Engineer: The target is a bacterial cupin domain-containing protein, with this sequence: MIPIISAHSAKGAFFKVLATTEKSQVAVMTLEPGEDSGEGDIHTGDQVIYILEGEARVVVKDEEGIARKGDVTVIPAQSPHRIYNNVGATLFFLSFYSSPEY

The starting antibody Fv, numbered sequentially along each chain, is: VH: EVQLVQSGAEVKKPGESLKISCKGSGYIFTYYSIHWVRQAPGQRLEWMGSIKAENGNTAYNQKFKDRFVFSLDTSVSTAYLQISSLKAEDTAVYYCARRQLQVMAYWGQGTTVTVSS VL: DIQMTQSPSSVSASVGDRVTITCSASQGIGDHLNWYQQKPGKAPKLLIYHTDNLESGVPSRFSGSGSGTDFTLTISSLQPEDFATYYCQYQKGQIATFGGGTKLEIK

The two are predicted to dock like this:
């Protein structure tokens, strides 16, 4: 039976794993203004990010972009990345890892 | 697989120096910080400080800002802890650890240092 | 500087007991509180990160809770292999602080 989990119930946590299966992992992250995801994130699998609230500056290798509520970005495997909250509102986003990392 | 392998045990006399190595493998060394943690016999874990492998920037616990020096050789994915002017109170196990998501998820096996007169 | 205070400093309990260890921060730390287990002669092992995320491979009898300044580690049904010293740790950015540790002895 597949669990049904409220992502919003974990808003406020810096990082919370919601679900893990053999091939998939879902987590959420909350970053307050001026915070970031931490240096040196790189994963063996792909990471899909969906912005639930706020605005993220997404840095992947040499490239960066702005993702806002409703936007999706995919960080390919083996890509160093970092997510920043450079605006005055809370950033809340979901990450899907293919395969589990945490 | 992420691994941190530390140099072997050391027996030293007061006044000598030593340099502990911590070699990282299974990840891109320059993307993470290495933290150093000390544990004297029977005592608590003490955070000594950290070094960013990306740029060599250090942060030291005030207690350890003298005689203790963190350094890197990124060409061999290795962090170093150098202790000068050793004292008997430096007898401890010294650990390196790599940060992930603001937590020390990966630890070296520890380097036992004995300083005896 | 943020100080971490653990209690109790030691506890003796029987297999099957529920054990709770507490950790208090000298000021608010959000959820940036981690728990480690250390067995004699071994490096610390991460159990729980960011208050309540269970590390992969850690038995589900371990759980964490709390926020702000007050945090707990709970072992719901103590097993013989759980004798160890447990440490809480604040970590954010380049700095970290460990609690004083709690030695858990199994009777």

Analyst: Every structure and binding effect here is computed, not measured.

Engineer: What does VL Ser56Thr do in CDR-L2?

Analyst: It leaves predicted binding about level with the starting design, which remains the reference. Serine has no stable target contact, while threonine hydrogen-bonds to the backbone of target Tyr102. Elsewhere, VH Tyr31 loses its backbone bond to target Gly40, and VH Glu54 no longer sits near the like-charged target Glu39.

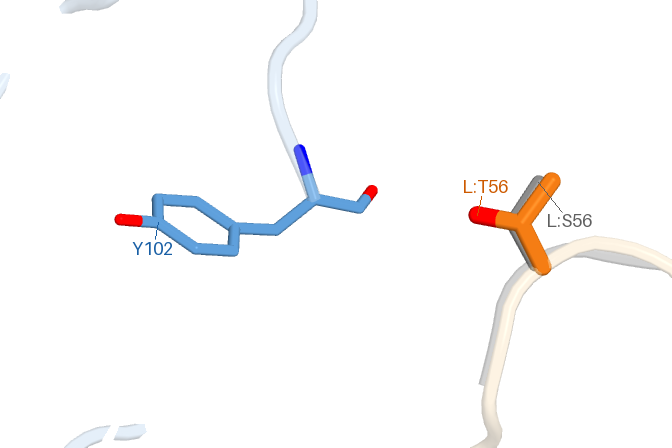
VL Ser56Thr beside target Tyr102, with the old side chain gray, the new one orange and target residues blue. Dashes in these pictures mark polar contacts in a single prediction; the text follows the consensus of the predictions, so the two can differ.

Engineer: How about VH Tyr32Thr in CDR-H1, with VL Asp52Tyr and Asn53Tyr in CDR-L2?

Analyst: That variant is a far poorer predicted binder, with no reliable bound arrangement to inspect. In the reference, VH Tyr32 bonds to the target's Gly40 backbone, VL Asp52 forms a salt bridge with target Lys16, and VL Asn53 bonds to the backbone of target Phe15 and Val17. All are disturbed together, so the blame cannot be divided.

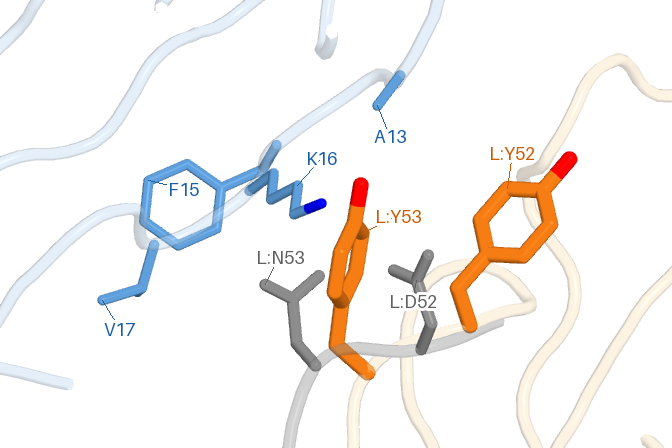
VL Asn53Tyr and Asp52Tyr with target Ala13, Phe15, Lys16 and Val17.

Engineer: And the framework mutation VL Tyr49Lys?

Analyst: Lysine makes a poorer predicted binder. The tyrosine rests against target Phe15, whereas lysine only grazes target Tyr102. VL Asp52 also stops nestling against target Lys16, though VH Gln100 gains a hydrogen bond to target Asp41. A charged tip is probably a poor substitute for a nonpolar surface beside Phe15.

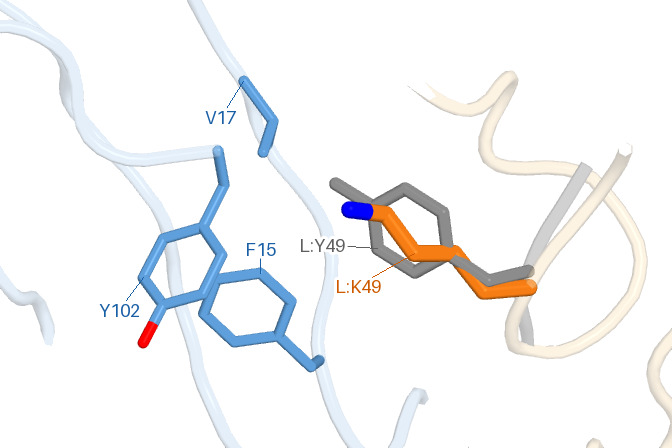
VL Tyr49Lys with target Phe15, Val17 and Tyr102.

Engineer: What happens with VL Asp31Leu in CDR-L1?

Analyst: The result is a poorer predicted binder. Both side chains touch target Ala13, but only aspartate hydrogen-bonds to the backbone of target Phe14. Again VL Asp52 loses its snug fit against target Lys16. Leucine has no polar atoms in its side chain, so the missing bond is a likely cause.

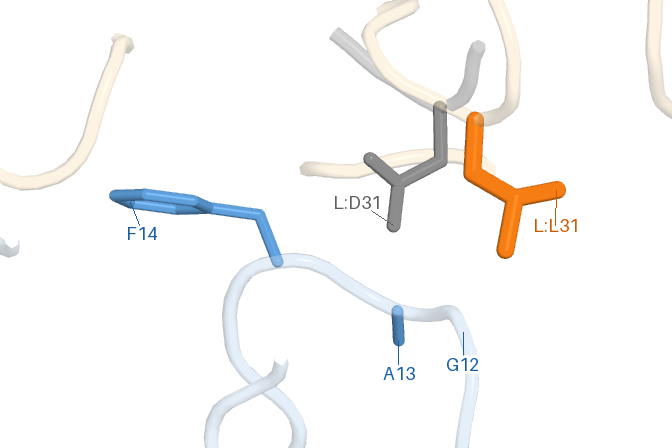
VL Asp31Leu with target Gly12, Ala13 and Phe14.

Engineer: Suppose VH Tyr31Trp in CDR-H1 comes with VH Glu54Asp in CDR-H2 and VL Ser56Glu.

Analyst: Together they give a poorer predicted binder. Tryptophan keeps tyrosine's contact with target Pro80 and reaches Ile42 and Gln78, but gives up the contact and backbone bond with Gly40. VH Asp54 avoids the closeness to target Glu39 that glutamate has, and VL position 56 stays unengaged. These contacts do not single out a cause.

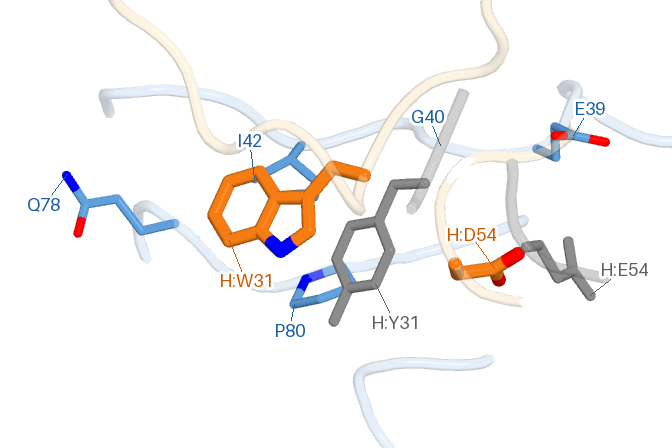
VH Tyr31Trp and Glu54Asp with target Glu39, Gly40, Ile42, Gln78 and Pro80.

Engineer: How does VL Tyr49Met compare?

Analyst: It is neither a better nor a poorer predicted binder, so the reference stands. Methionine preserves the contact with target Phe15 and adds Tyr102, while VL Asp31 gains a bond to the Phe15 backbone. Taken with lysine, this suggests that the position needs hydrophobic bulk but can do without a ring.

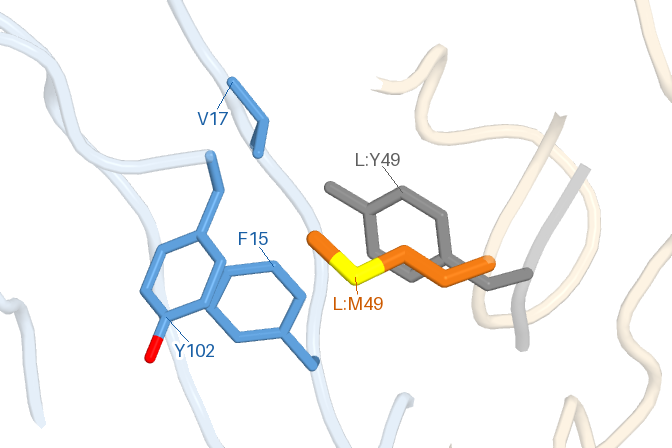
VL Tyr49Met with target Phe15, Val17 and Tyr102.

Engineer: What about VH Tyr31Phe?

Analyst: Predicted binding is essentially unchanged, and tyrosine stays. Phenylalanine still lies against target Pro80, exchanging the contact and backbone bond with Gly40 for contact with Ile42. Neither the hydroxyl nor that bond appears essential.

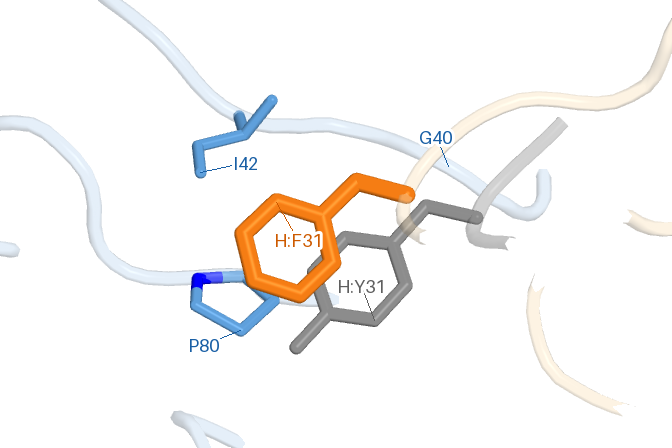
VH Tyr31Phe with target Gly40, Ile42 and Pro80.

Engineer: What comes of VL Gly93Tyr in CDR-L3?

Analyst: This is a better predicted binder and becomes the reference. Glycine makes no lasting contact, while tyrosine hydrogen-bonds to the backbone of target Asp36. The long side chain with its polar tip seems to reach a stretch of loop that glycine cannot.

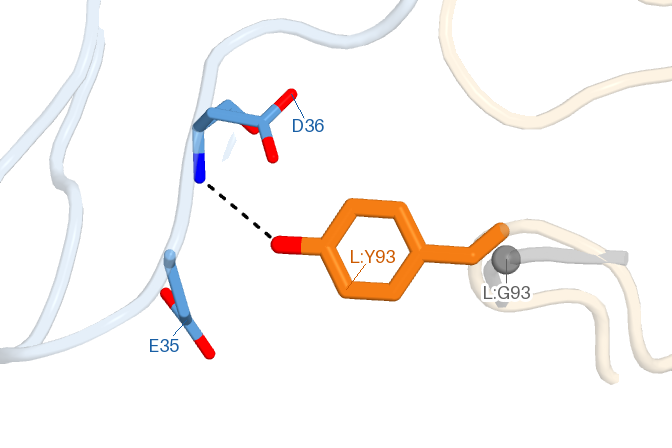
VL Gly93Tyr with target Glu35 and Asp36.

Engineer: On that reference, what does VH Tyr32Asn do?

Analyst: It is a comparable predicted binder and is not adopted. Tyrosine leans on target Gly40 and bonds to its backbone, whereas asparagine only brushes Glu39 and Gly40. VH Lys52 also loses its close fit with target Glu39. Those contacts apparently contribute little.

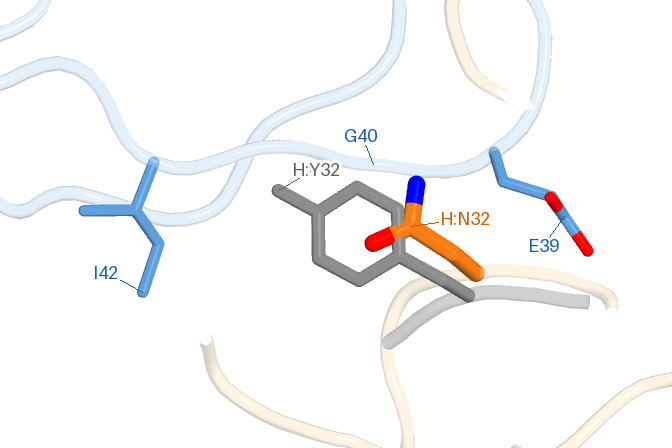
VH Tyr32Asn with target Glu39, Gly40 and Ile42.

Engineer: And VL Asn53Pro?

Analyst: Proline yields a much poorer predicted binder. Asparagine's bonds to the backbone of target Phe15 and Val17 vanish, leaving only glancing contact with Phe15 and Lys16. VL Asp52 loses a backbone bond to Lys16, although VL His50 gains a bond to Phe15. Proline cannot donate a hydrogen bond and restricts the loop, which plausibly spoils the pairing with this target strand.

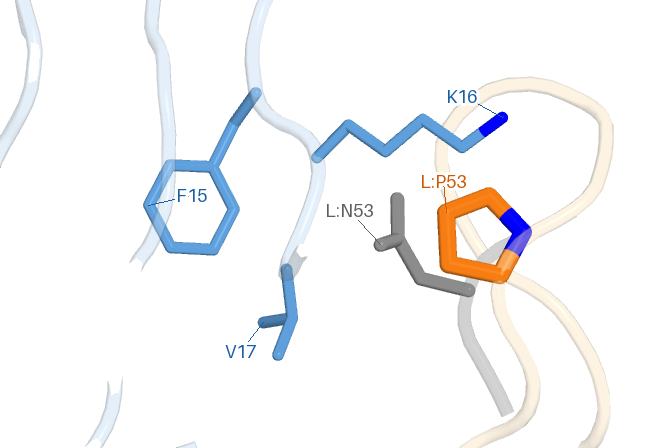
VL Asn53Pro with target Phe15, Lys16 and Val17.

Engineer: How do VH Tyr31Arg, VH Lys52Arg in CDR-H2 and VL Asp52Pro fare together?

Analyst: They make a far poorer predicted binder. VH Arg31 keeps target Pro80 but loses Ile42. VH Arg52 adds a salt bridge to target Glu39, yet approaches the similarly charged Arg82. VL Pro52 abandons target Lys16, forfeiting both the salt bridge and the backbone bond. That loss is a reasonable suspect, but it is not isolated.

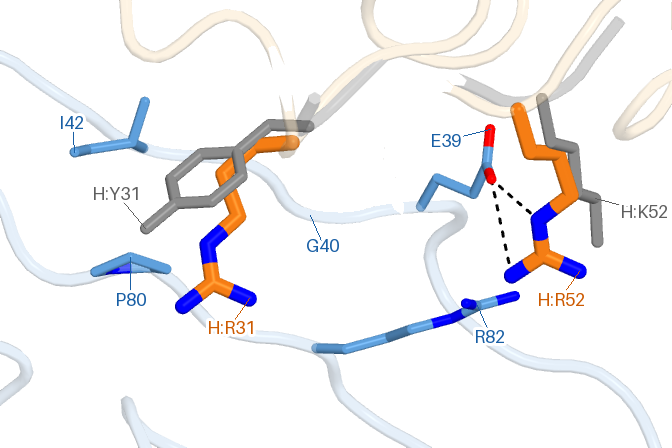
VH Tyr31Arg and Lys52Arg with target Glu39, Gly40, Ile42, Pro80 and Arg82.

Engineer: What about VH Leu101Pro in CDR-H3, with VL Asp52Glu and Asn53Arg?

Analyst: This too is a much poorer predicted binder, and its placement on the target is too uncertain to read new contacts. In the reference, VH Leu101 lies against target Phe15 and Tyr102, while the VL pair holds the strand from Phe15 to Val17. Glutamate preserves the charge at VL 52, but any of the mutations could be responsible.

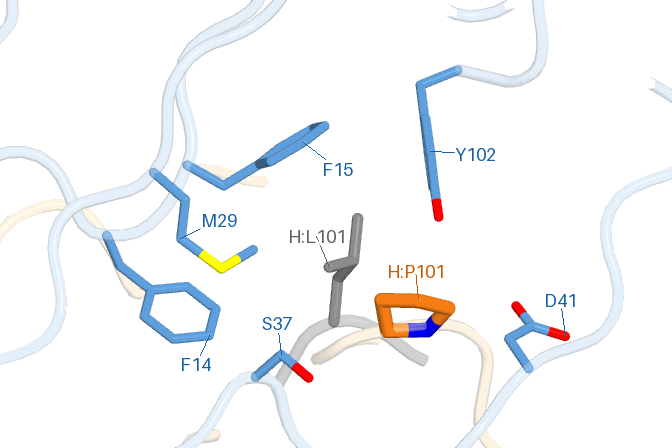
VH Leu101Pro with target Phe14, Phe15, Met29, Ser37, Asp41 and Tyr102.

Engineer: What does VH Tyr32Thr do alone?

Analyst: It makes no clear difference to predicted binding, so the reference holds. Like asparagine, threonine gives up the bond to target Gly40 and just skims Glu39 and Gly40. This suggests that the VL mutations drive the drop when it accompanies Asp52Tyr and Asn53Tyr, though that variant has an earlier reference.

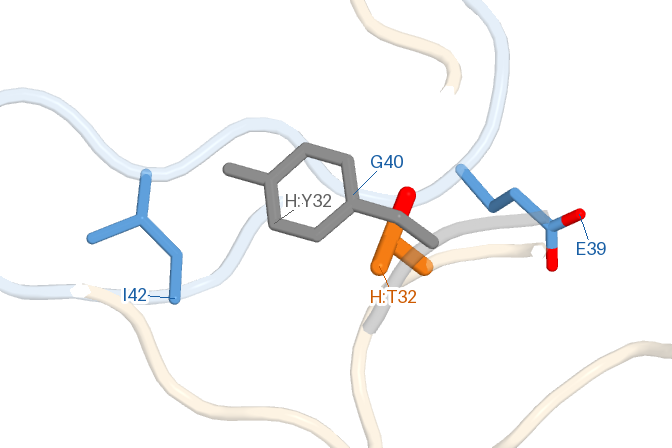
VH Tyr32Thr with target Glu39, Gly40 and Ile42.

Engineer: Take VH Tyr32Asn with VL Gly30Arg in CDR-L1 and VL Glu55Gln in CDR-L2.

Analyst: The combination is a better predicted binder, and all three mutations enter the reference. Where glycine has no stable contact, VL Arg30 bonds to the backbone of target Gly12 and Thr30, lies against Phe14 and forms a salt bridge with Glu35. Its long, positively charged side chain suits that mix of partners. VH Asn32 makes only faint contacts, and VL 55 is unengaged before and after. Arginine is the likeliest contributor, but no variant separates it from Glu55Gln.

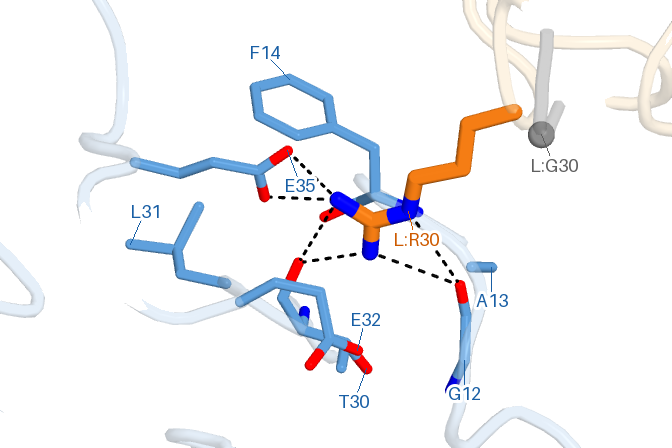
VL Gly30Arg with target Gly12, Ala13, Phe14, Thr30, Leu31, Glu32 and Glu35.

Engineer: What follows from VH Arg99Tyr in CDR-H3, with VL Asn53Arg and Tyr93Phe?

Analyst: A far poorer predicted binder emerges. VH Tyr99 touches target Glu39 without arginine's salt bridge, and VL Phe93 touches Glu35 and Asp36 without tyrosine's hydrogen bond. VL Arg53 trades the backbone bonds to target Phe15 and Val17 for one to Tyr102. VL Arg30 and Tyr49 also come away from target Phe14 and Phe15, respectively. Losing Asn53 may matter most, given the proline result, but the effects are entangled.

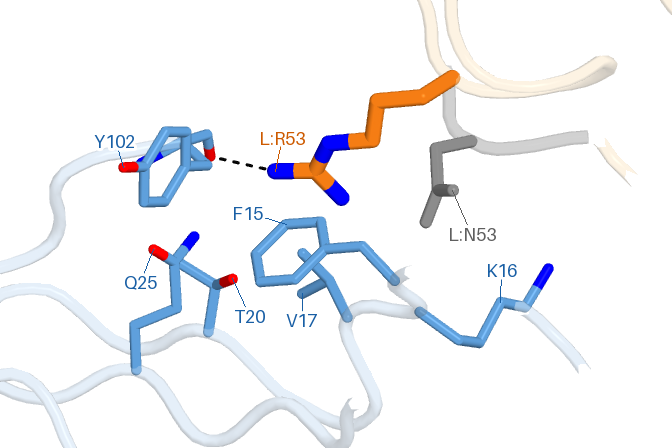
VL Asn53Arg with target Phe15, Lys16, Val17, Thr20, Gln25 and Tyr102.

Engineer: And VH Arg99Glu by itself?

Analyst: Glutamate gives a better predicted binder and is carried forward. It replaces a salt bridge to target Glu39 with a close approach between like charges, which would ordinarily be unfavorable. VH Asn32 gains a bond to the target's Gly40 backbone, so removing the long arginine may let that region settle. The contacts at position 99 itself do not explain the gain.

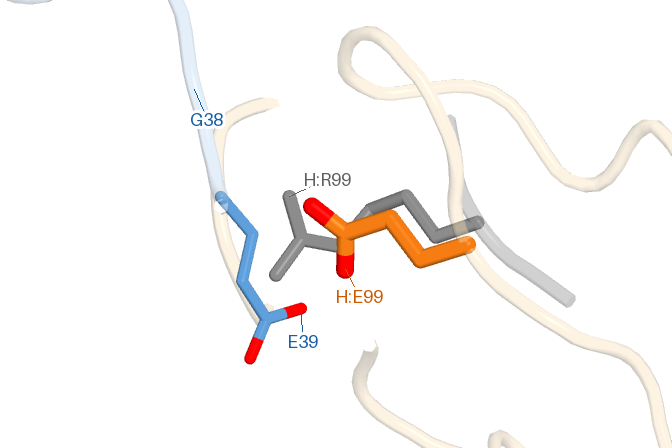
VH Arg99Glu with target Gly38 and Glu39.

Engineer: Where does VH Glu99Gln land?

Analyst: It is about as good a predicted binder, and glutamate stays. Glutamine turns the like-charge pairing into a hydrogen bond with target Glu39, while VH Lys52 comes near the positive target Arg82. Negative charge therefore seems unnecessary here, and being shorter than arginine may be what counts.

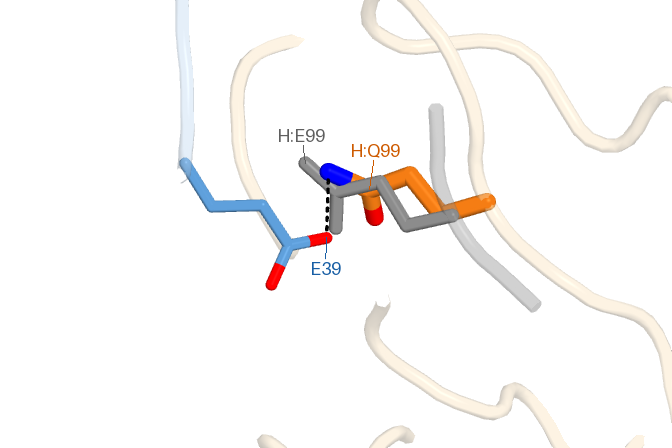
VH Glu99Gln with target Glu39.

Engineer: What does VL Asn53Lys do?

Analyst: It produces a much poorer predicted binder. Lysine retains the bond to the target's Phe15 backbone and the contact with Lys16, but loses the Val17 bond. VH Asn32 also releases target Gly40, VL Arg30 leaves Phe14, and VL Tyr49 leaves Phe15. Asparagine's short amide can both donate and accept hydrogen bonds, which probably suits this strand in a way neither lysine nor proline can match.

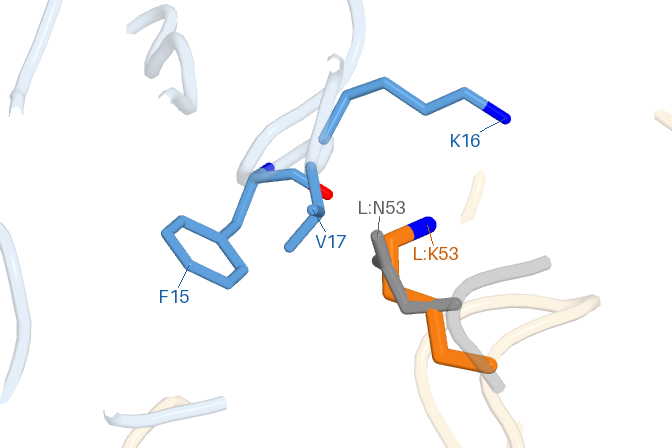
VL Asn53Lys with target Phe15, Lys16 and Val17.

Engineer: Which design is best overall?

Analyst: The one with VH Tyr32Asn and Arg99Glu plus VL Gly30Arg, Glu55Gln and Gly93Tyr. It is a far better predicted binder than the start, with a confidently modelled interface, and its sequence is: VH: EVQLVQSGAEVKKPGESLKISCKGSGYIFTYNSIHWVRQAPGQRLEWMGSIKAENGNTAYNQKFKDRFVFSLDTSVSTAYLQISSLKAEDTAVYYCAREQLQVMAYWGQGTTVTVSS VL: DIQMTQSPSSVSASVGDRVTITCSASQGIRDHLNWYQQKPGKAPKLLIYHTDNLQSGVPSRFSGSGSGTDFTLTISSLQPEDFATYYCQYQKYQIATFGGGTKLEIK

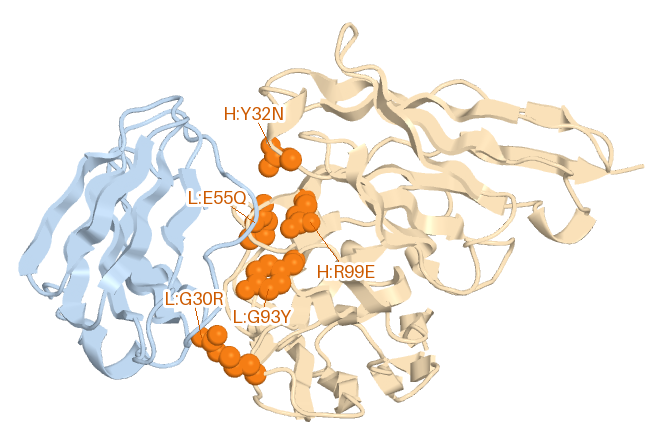
The whole final complex, with the target pale blue, the binder pale orange and side chains that differ from the start as orange spheres.

Engineer: So what does this target want from a binder?

Analyst: The predictions favor polar groups that meet its exposed backbone. The clearest case is VL Asn53 against target Phe15 and Val17, followed by VL Asp31 at Phe14 and VL Tyr93 at Asp36. VL Arg30 beside target Glu35 and VL Asp52 beside Lys16 supply matching charges, though neither is changed alone. Target Phe15 is best served by a hydrophobic side chain at VL 49, either tyrosine or methionine, with VH Leu101 alongside.

Around the target's Glu39 loop, the predictions allow more freedom. VH 31 takes tyrosine or phenylalanine, VH 32 tolerates small polar residues, and VH 99 does better with glutamate or glutamine than with arginine, despite the lost salt bridge. They disfavor lysine at VL 49, leucine at VL 31 and, above all, replacing VL Asn53.